User: A tryptophan sits in a loop between helices on my target, an Ead/Ea22-like family protein from Symmachiella dynata. How does the starting minibinder meet this site?

Target: MTSVKDTSAAHSPGPWNTWDYEDPDYPEVFIEDDNGYRVAYVDREVEDVNRANADARLIAAAPELLEIAEIHLAQCLKRIDYECEHLEDFWSEEGEQALTKLTTEAERIKELLAEINS

Starting binder: SVDDLSDEELVAAAKELVANHPEMAAQLDALEAGEPVDLEDAFASKRAVLADIEKNGKEAGESPAEVERKKKILRKVMNMKLKKWRALKFYNN

The two are predicted to dock like this:
Amino acid sequence: MTSVKDTSAAHSPGPWNTWDYEDPDYPEVFIEDDNGYRVAYVDREVEDVNRANADARLIAAAPELLEIAEIHLAQCLKRIDYECEHLEDFWSEEGEQALTKLTTEAERIKELLAEINS
Amino acid sequence: SVDDLSDEELVAAAKELVANHPEMAAQLDALEAGEPVDLEDAFASKRAVLADIEKNGKEAGESPAEVERKKKILRKVMNMKLKKWRALKFYNN
């Protein structure tokens, strides 16, 4: 989210971290939020432990990836504003193509963020 | 010149230019309302209208300046609608 509304967010606050007890009695990898509360875990009693560990790292990266998507959306919107203003006086097919591409990208990011915040 | 027209005059002139192009007319209305619009289709429709402005101007004996004035009006109005459309779509106002 790109506004103050997310300070009461539905999801656990980032950053998230993995935690591994390295103990047979606790075979899972846990994903914990900034307050130390468990968000998720990944079962490692599987054939491919390396994949399970990689999945856990990806899950733990979710808050940072979300922040990057929000920043990228803001950047797309700034570029869209620039292209609209530039095209008013210097219309070109290249400008129309840039605007179309940026708009499609911004729409996709906004749809993803809306799904996360629903 | 086109730069001297008010926004209302520009929109009225563009409405006349697209009177025989119902797809473009509908796309301009959808942009104004913030409704879903496929921008590739809208730009293709605009190119079709611009081509007709050129063709009809030559057949009517219009000067190149008169033809370019009409093209500029359509481009300007579409850009105005695009600005409004993105504000409605991306900015929470």
């Amino acid at each position: 989210m790109t506004s103050v509304k997310d300070t009461s967010a539905a999801h656990s606050p980032g950053p998230w971290n993995t935690w591994d007890y390295e103990d047979p009695d606790y075979p899972e990898v846990f994903i914990e939020d900034d307050n130390g509360y468990r968000v998720a875990y990944v079962d490692r009693e599987v054939e491919d432990v390396n994949r399970a560990n990689a999945d856990a790292r990806l899950i733990a990266a979710a808050p940072e990836l979300l922040e990057i998507a929000e920043i990228h959306l803001a950047q797309c919107l700034k570029r869209i504003d620039y292209e609209c203003e530039h095209l008013e006086d210097f219309w070109s097919e290249e400008g129309e193509q840039a605007l179309t591409k940026l708009t499609t990208e911004a729409e996709r990011i906004k749809e993803l963020l809306a799904e996360i915040n629903s | 010149s086109v730069d001297d027209l008010s926004d209302e005059e520009l929109v009225a002139a563009a409405k006349e230019l697209v009177a025989n192009h119902p797809e473009m007319a509908a796309q301009l209305d959808a942009l104004e309302a913030g409704e879903p619009v496929d921008l590739e289709d809208a730009f293709a429709s605009k190119r079709a209208v611009l081509a007709d402005i050129e063709k009809n101007g030559k057949e009517a004996g219009e000067s190149p300046a008169e033809v370019e004035r009409k093209k500029k009006i359509l481009r300007k109005v579409m850009n105005m609608k695009l600005k409004k459309w993105r504000a409605l779509k991306f900015y929470n106002n």

Expert: Binder Arg75 lies against that tryptophan, target Trp91. Binder Leu39, Phe43, Trp85 and Phe90 cover the neighboring helical surface, while Lys46, Lys83, Arg86 and Lys89 form salt bridges to the target's acidic residues. All structures and binding effects here are computed, not measured.

User: With that design as the reference, what do binder mutations Phe90Leu and Tyr91Arg do?

Expert: Predicted affinity is far lower. Phe90, ending helix 4, contacts target Leu77, Thr103, Ala106 and Glu107 in the reference, and loop residue Tyr91 touches target Leu77 and hydrogen-bonds to Asp81. The mutant cannot be placed reliably, perhaps because both aromatic rings are gone.

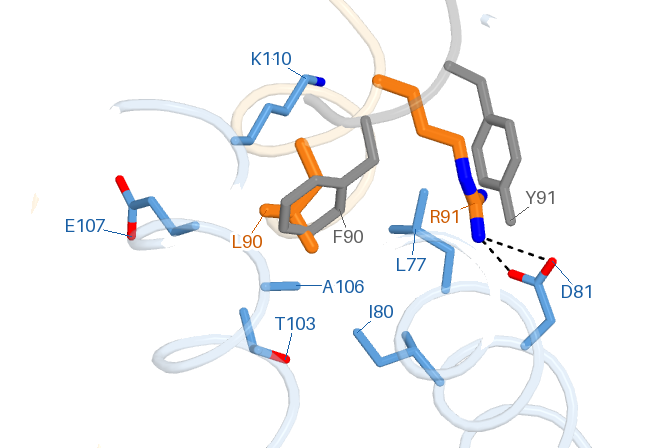
Phe90Leu and Tyr91Arg near target Leu77 and Asp81, with old side chains gray, new ones orange and target residues blue. In every panel, a dashed line is a polar contact in that particular model; the text goes by what most predictions agree on, which may be fewer bonds.

User: What about Leu39Ala, in helix 3?

Expert: The modelled interaction gets much weaker. Leucine spans target Thr100 and Thr103, whereas the mutant has no dependable binding mode. Alanine is probably too short to cover them.

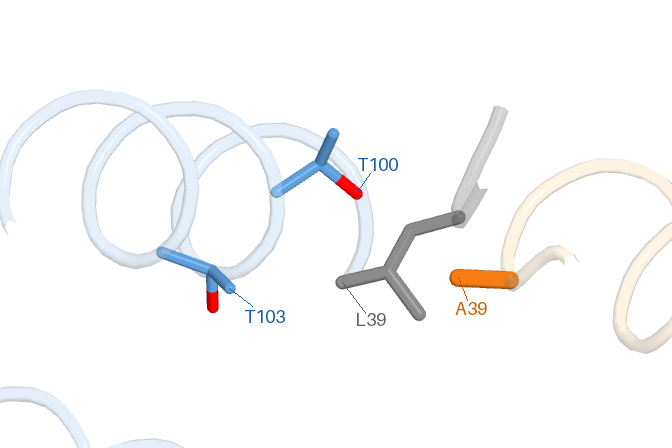
Leu39Ala beside target Thr100 and Thr103.

User: And Phe43Asn with Lys89Asn?

Expert: The predicted effect is strongly negative. Phe43 in helix 3 normally rests against target Glu96, and Lys89 in helix 4 pairs with target Glu107. Asparagine supplies neither ring nor charge, and no convincing complex emerges, though either loss could be responsible.

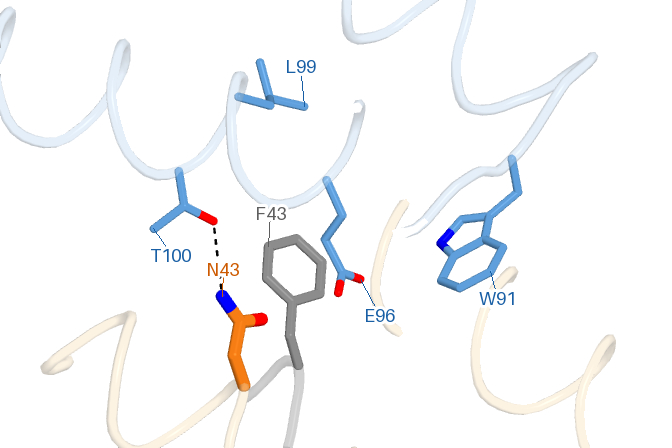
Phe43Asn near target Trp91 and Glu96.

User: How do Asn79Lys and Phe90Leu fare?

Expert: Predicted affinity is lower. In helix 4, Lys79 trades a hydrogen bond to target Cys84's backbone for one to Glu85's, and pairs with Glu88. Leu90 keeps target Leu77 and reaches Ile80 but leaves Thr103, Ala106 and Glu107, while binder Lys89 loses its salt bridge. Those losses may outweigh the gains.

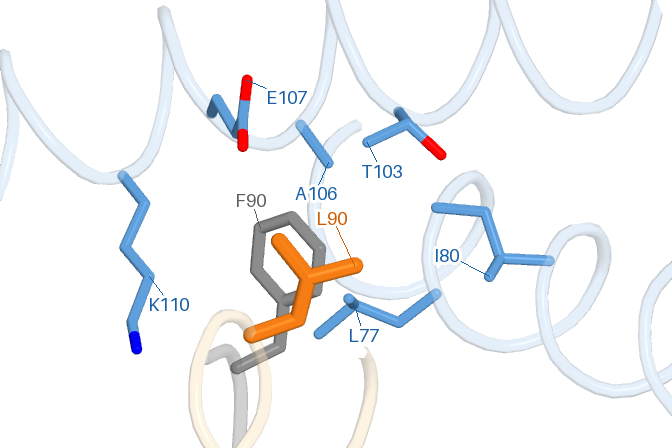
Phe90Leu among target Leu77, Ile80 and Glu107.

User: Suppose we combine Leu39Ser and Phe43Lys.

Expert: The modelled interaction becomes far weaker. Hydrophobic groups facing target Thr100, Thr103 and Glu96 turn polar, plausibly undermining helix 3's packing, and the binder's placement becomes uncertain.

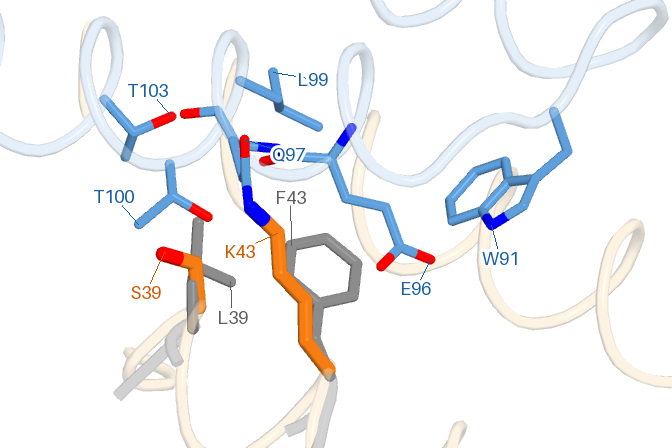
Leu39Ser and Phe43Lys overlaid on the reference pose, near target Glu96, Thr100 and Thr103.

User: And Phe43Lys with Arg86Glu?

Expert: Predicted affinity is much lower. In the reference, helix 4's Arg86 touches target Cys84 and pairs with Asp81. Glutamate could repel that aspartate, on top of losing the Phe43 ring, but there is no trustworthy mutant structure to check.

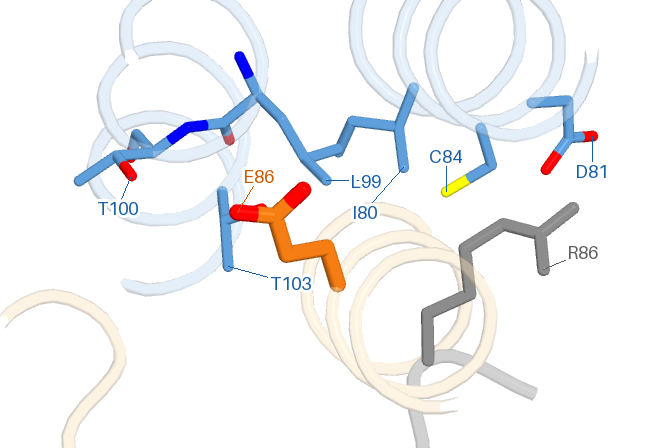
Arg86Glu overlaid on the reference pose, near target Asp81 and Cys84.

User: What does Lys46Leu do?

Expert: The modelled interaction gets stronger, and this mutant becomes the reference. The helix 3 position gives up a salt bridge with target Glu96 to lie against Trp91. Binder Met78 also meets that ring, and Asn79 gains a hydrogen bond to target Glu88. Covering the tryptophan appears more valuable than the charge pair.

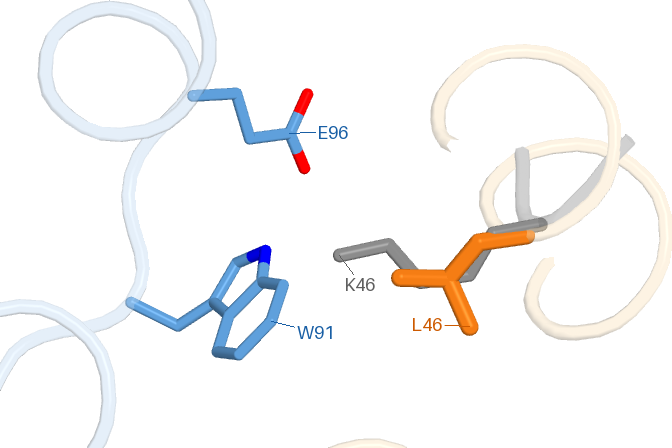
Lys46Leu with target Trp91 and Glu96.

User: How about Glu40Leu with Phe90Leu?

Expert: The predicted effect is negative. Leu40 in helix 3 makes fuller contact with target Thr100, but Leu90 loses target Thr103 and Lys110. Binder Asn79 and Lys83 also lose their polar links to target Glu88. Phe90Leu keeps appearing in setbacks, suggesting the ring matters, although no mutant isolates it.

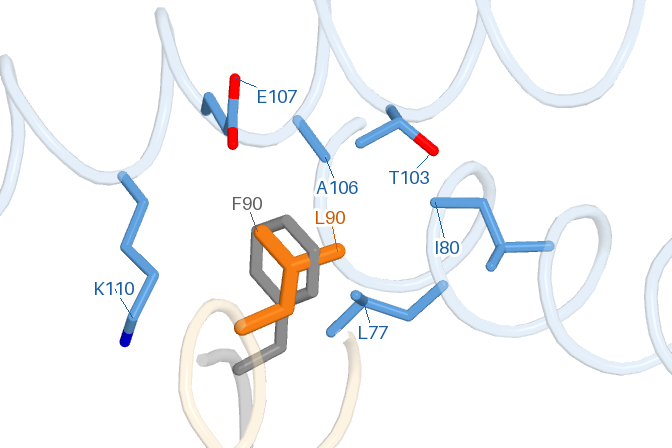
Phe90Leu near target Leu77, Thr103 and Lys110.

User: What happens with Asn79Leu and Lys83Met, both in helix 4?

Expert: Predicted affinity is about the same, so the reference stays. Leu79 replaces hydrogen bonds with packing against target Cys84, Leu87, Glu88 and Trp91. Met83 touches target Cys84 but forfeits the Glu88 salt bridge. The nonpolar gains and polar losses may cancel.

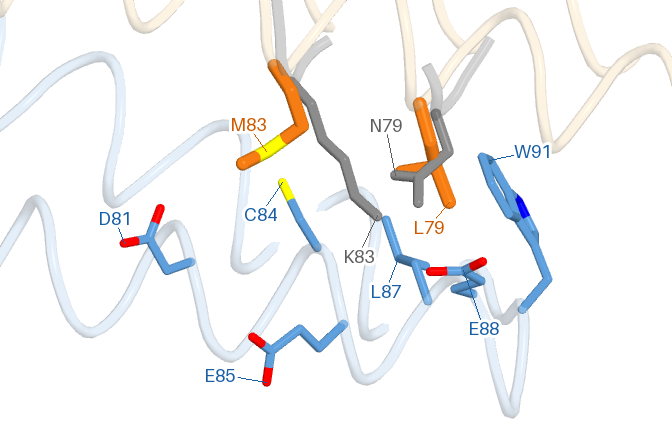
Asn79Leu and Lys83Met near target Cys84, Leu87, Glu88 and Trp91.

User: And Tyr91Phe with Asn92Asp, in the binder's tail?

Expert: The predicted effect is roughly neutral. Phenylalanine contacts target Leu77 just as tyrosine does, and Asp92 gives up only a glancing contact with target Lys110. The tyrosine hydroxyl seems dispensable.

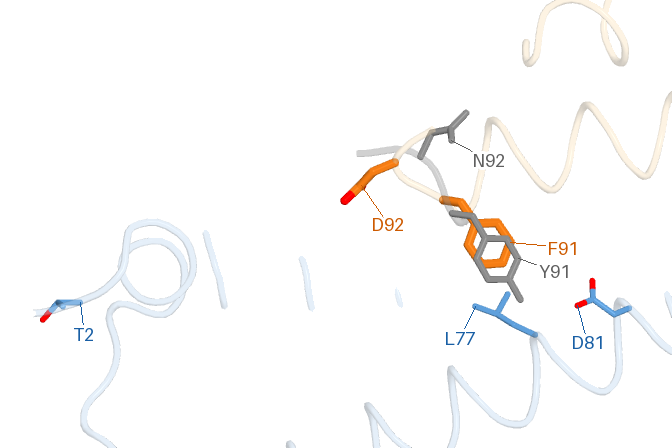
Tyr91Phe and Asn92Asp with target Leu77 and Asp81.

User: What about Arg47Lys, in helix 3?

Expert: The modelled interaction is essentially unchanged. The salt bridge moves from target Glu96 to Glu93, apparently an even exchange along this acidic stretch.

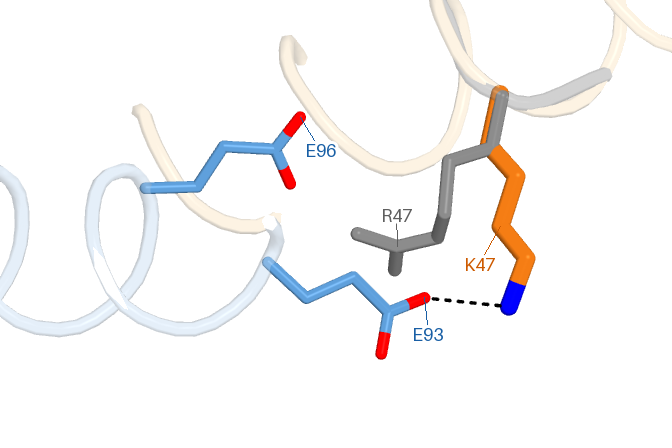
Arg47Lys beside target Glu93 and Glu96.

User: And Leu39Met with Arg47Ile?

Expert: Predicted affinity is far lower, with no credible docked arrangement. A longer, flexible chain replaces the leucine facing target Thr100 and Thr103, and isoleucine cannot keep the salt bridge to target Glu96. Either change could explain it.

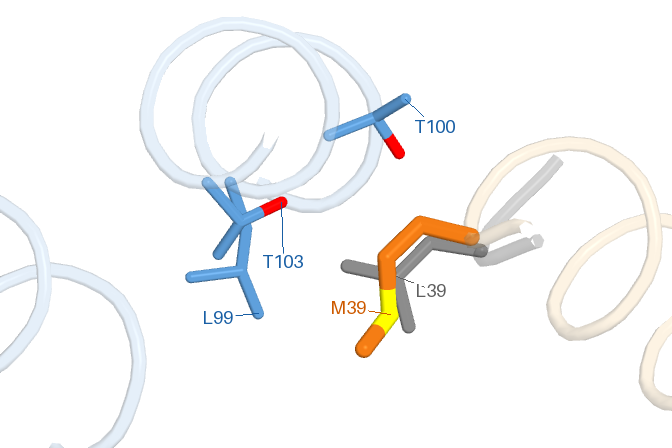
Leu39Met near target Leu99, Thr100 and Thr103.

User: What does Leu39Asn do alone?

Expert: The modelled interaction gets weaker. Asparagine retains target Thr100 but loses Thr103. It resembles leucine in size, but its amide probably suits the threonine methyl groups less well.

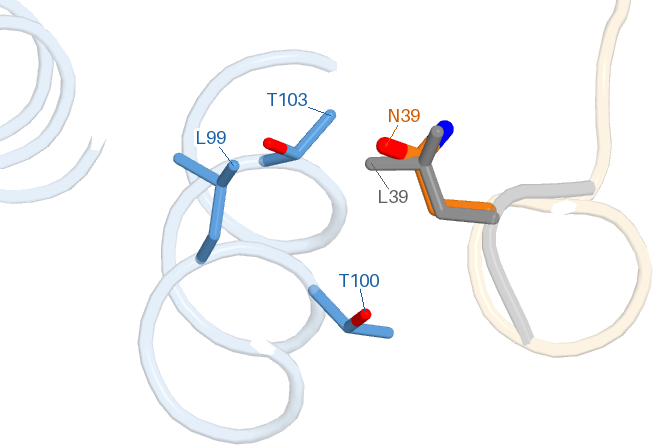
Leu39Asn beside target Thr100 and Thr103.

User: How do Asn79Met and Arg86Tyr fare?

Expert: Predicted affinity is higher, and both join Lys46Leu in the reference. Met79 exchanges hydrogen bonds for contact with target Cys84, Leu87, Glu88 and Trp91. Tyr86 drops the salt bridge to target Asp81, keeps Ile80, and adds Cys84 and a hydrogen bond to Thr103. Elsewhere, binder Lys76 loses target Glu88, and Phe90 loses target Thr103. Broader nonpolar coverage may drive the gain, but neither mutation can be credited alone.

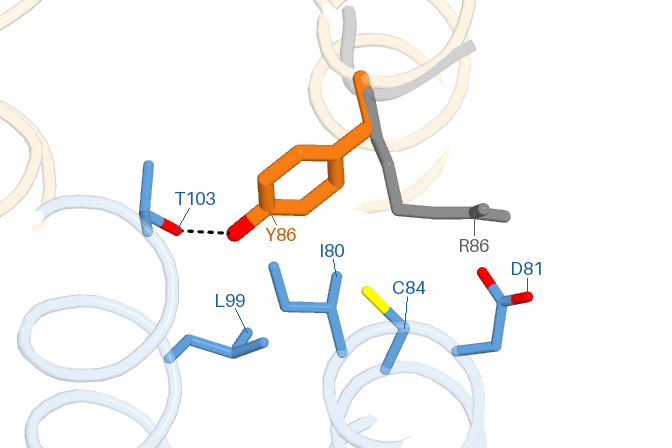
Arg86Tyr among target Ile80, Asp81, Cys84 and Thr103.

User: What about Leu46Phe with Tyr86Leu?

Expert: The predicted effect is about neutral, so neither is kept. Phe46 still meets target Trp91. Leu86 retains only target Ile80, but binder Phe90 regains target Thr103 and Arg47 reaches target Glu93, possibly compensating. Tyrosine's hydrogen bond therefore looks optional.

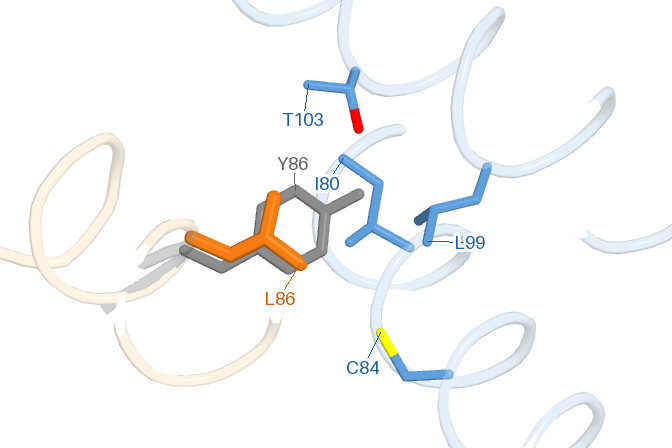
Tyr86Leu near target Ile80, Cys84 and Thr103.

User: And Phe43Leu with Tyr91Met?

Expert: Predicted affinity hardly moves. Leu43 keeps target Trp91 and Glu96 and adds Leu99, while Met91 leaves target Leu77 and only grazes Lys110. Other contacts reshuffle, with binder Arg47 gaining a salt bridge to target Glu93 and Lys83 losing its own. Position 43 seems to tolerate a nonaromatic hydrophobe.

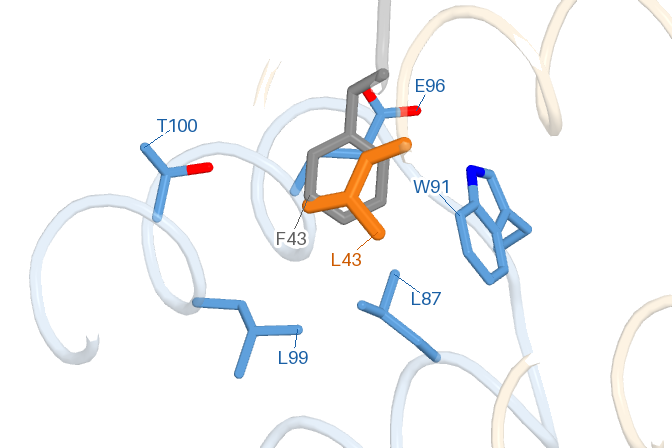
Phe43Leu beside target Trp91, Glu96 and Leu99.

User: Suppose we pair Glu40Met with Phe43Arg.

Expert: The modelled interaction gets much weaker, leaving no reliable geometry. Glu40 only brushes target Thr100 in the reference, whereas Phe43 lies against target Trp91 and Glu96. Putting a charge at 43 is thus the likelier cause, though unproven.

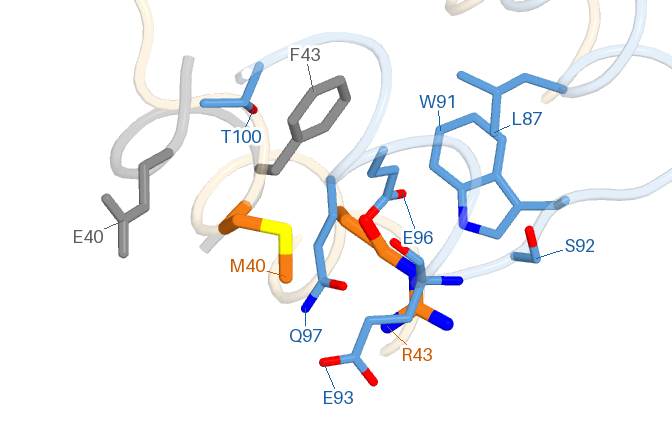
Glu40Met and Phe43Arg near target Trp91, Glu96 and Thr100.

User: What do Leu39Thr and Met78Leu do?

Expert: Predicted affinity stays about level, and the reference stands. Thr39 hydrogen-bonds to target Thr100 and, unlike asparagine, keeps Thr103, which may explain its tolerance. Leu78 in helix 4 largely withdraws from target Trp91, while binder Phe43 and Lys83 pick up target Leu87 and Cys84, respectively.

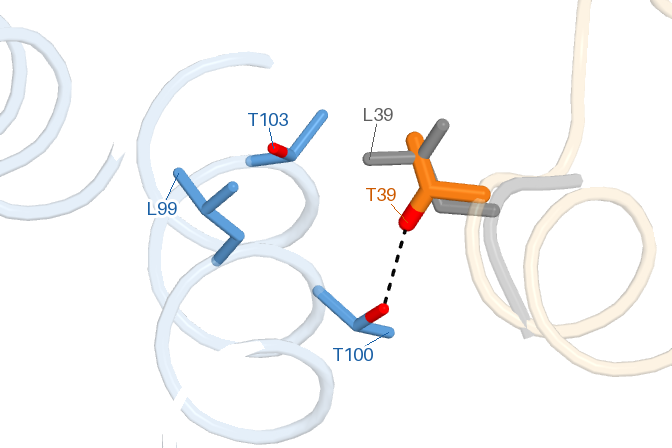
Leu39Thr with target Thr100 and Thr103.

User: Which design is best overall?

Expert: The one carrying Lys46Leu, Asn79Met and Arg86Tyr, whose predicted affinity is far higher than the starting binder's.

Final binder: SVDDLSDEELVAAAKELVANHPEMAAQLDALEAGEPVDLEDAFASLRAVLADIEKNGKEAGESPAEVERKKKILRKVMMMKLKKWYALKFYNN

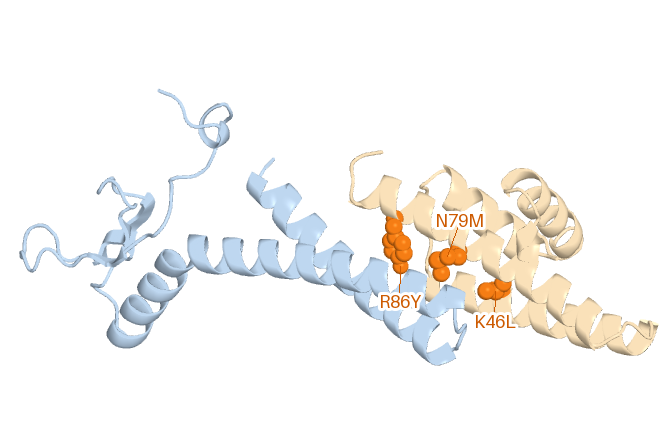
The final complex, with the target pale blue, the binder pale orange and side chains that differ from the start as orange spheres.

User: So what does this target want from a binder?

Expert: The predictions favor nonpolar coverage, despite the site's acidity. Target Trp91 is surrounded by binder Phe43, Leu46, Arg75, Met78 and Met79, and leucine is preferred to lysine at 46. Binder position 39 favors a side chain that fits both target Thr100 and Thr103: leucine, or apparently threonine. At 86, tyrosine or seemingly leucine covers target Ile80, while Trp85 meets target Thr103 and Phe90 looks best left aromatic against target Leu77 and Ala106.

Binder Arg47, Lys83 and Lys89 supply positive charges for target Glu96, Glu88 and Glu107, and the tail tolerates some variation. The predictions argue against alanine or asparagine at 39. Less certainly, because the evidence comes from paired mutations, they also disfavor serine or methionine at 39, polar or charged residues at 43, glutamate at 86 and leucine at 90.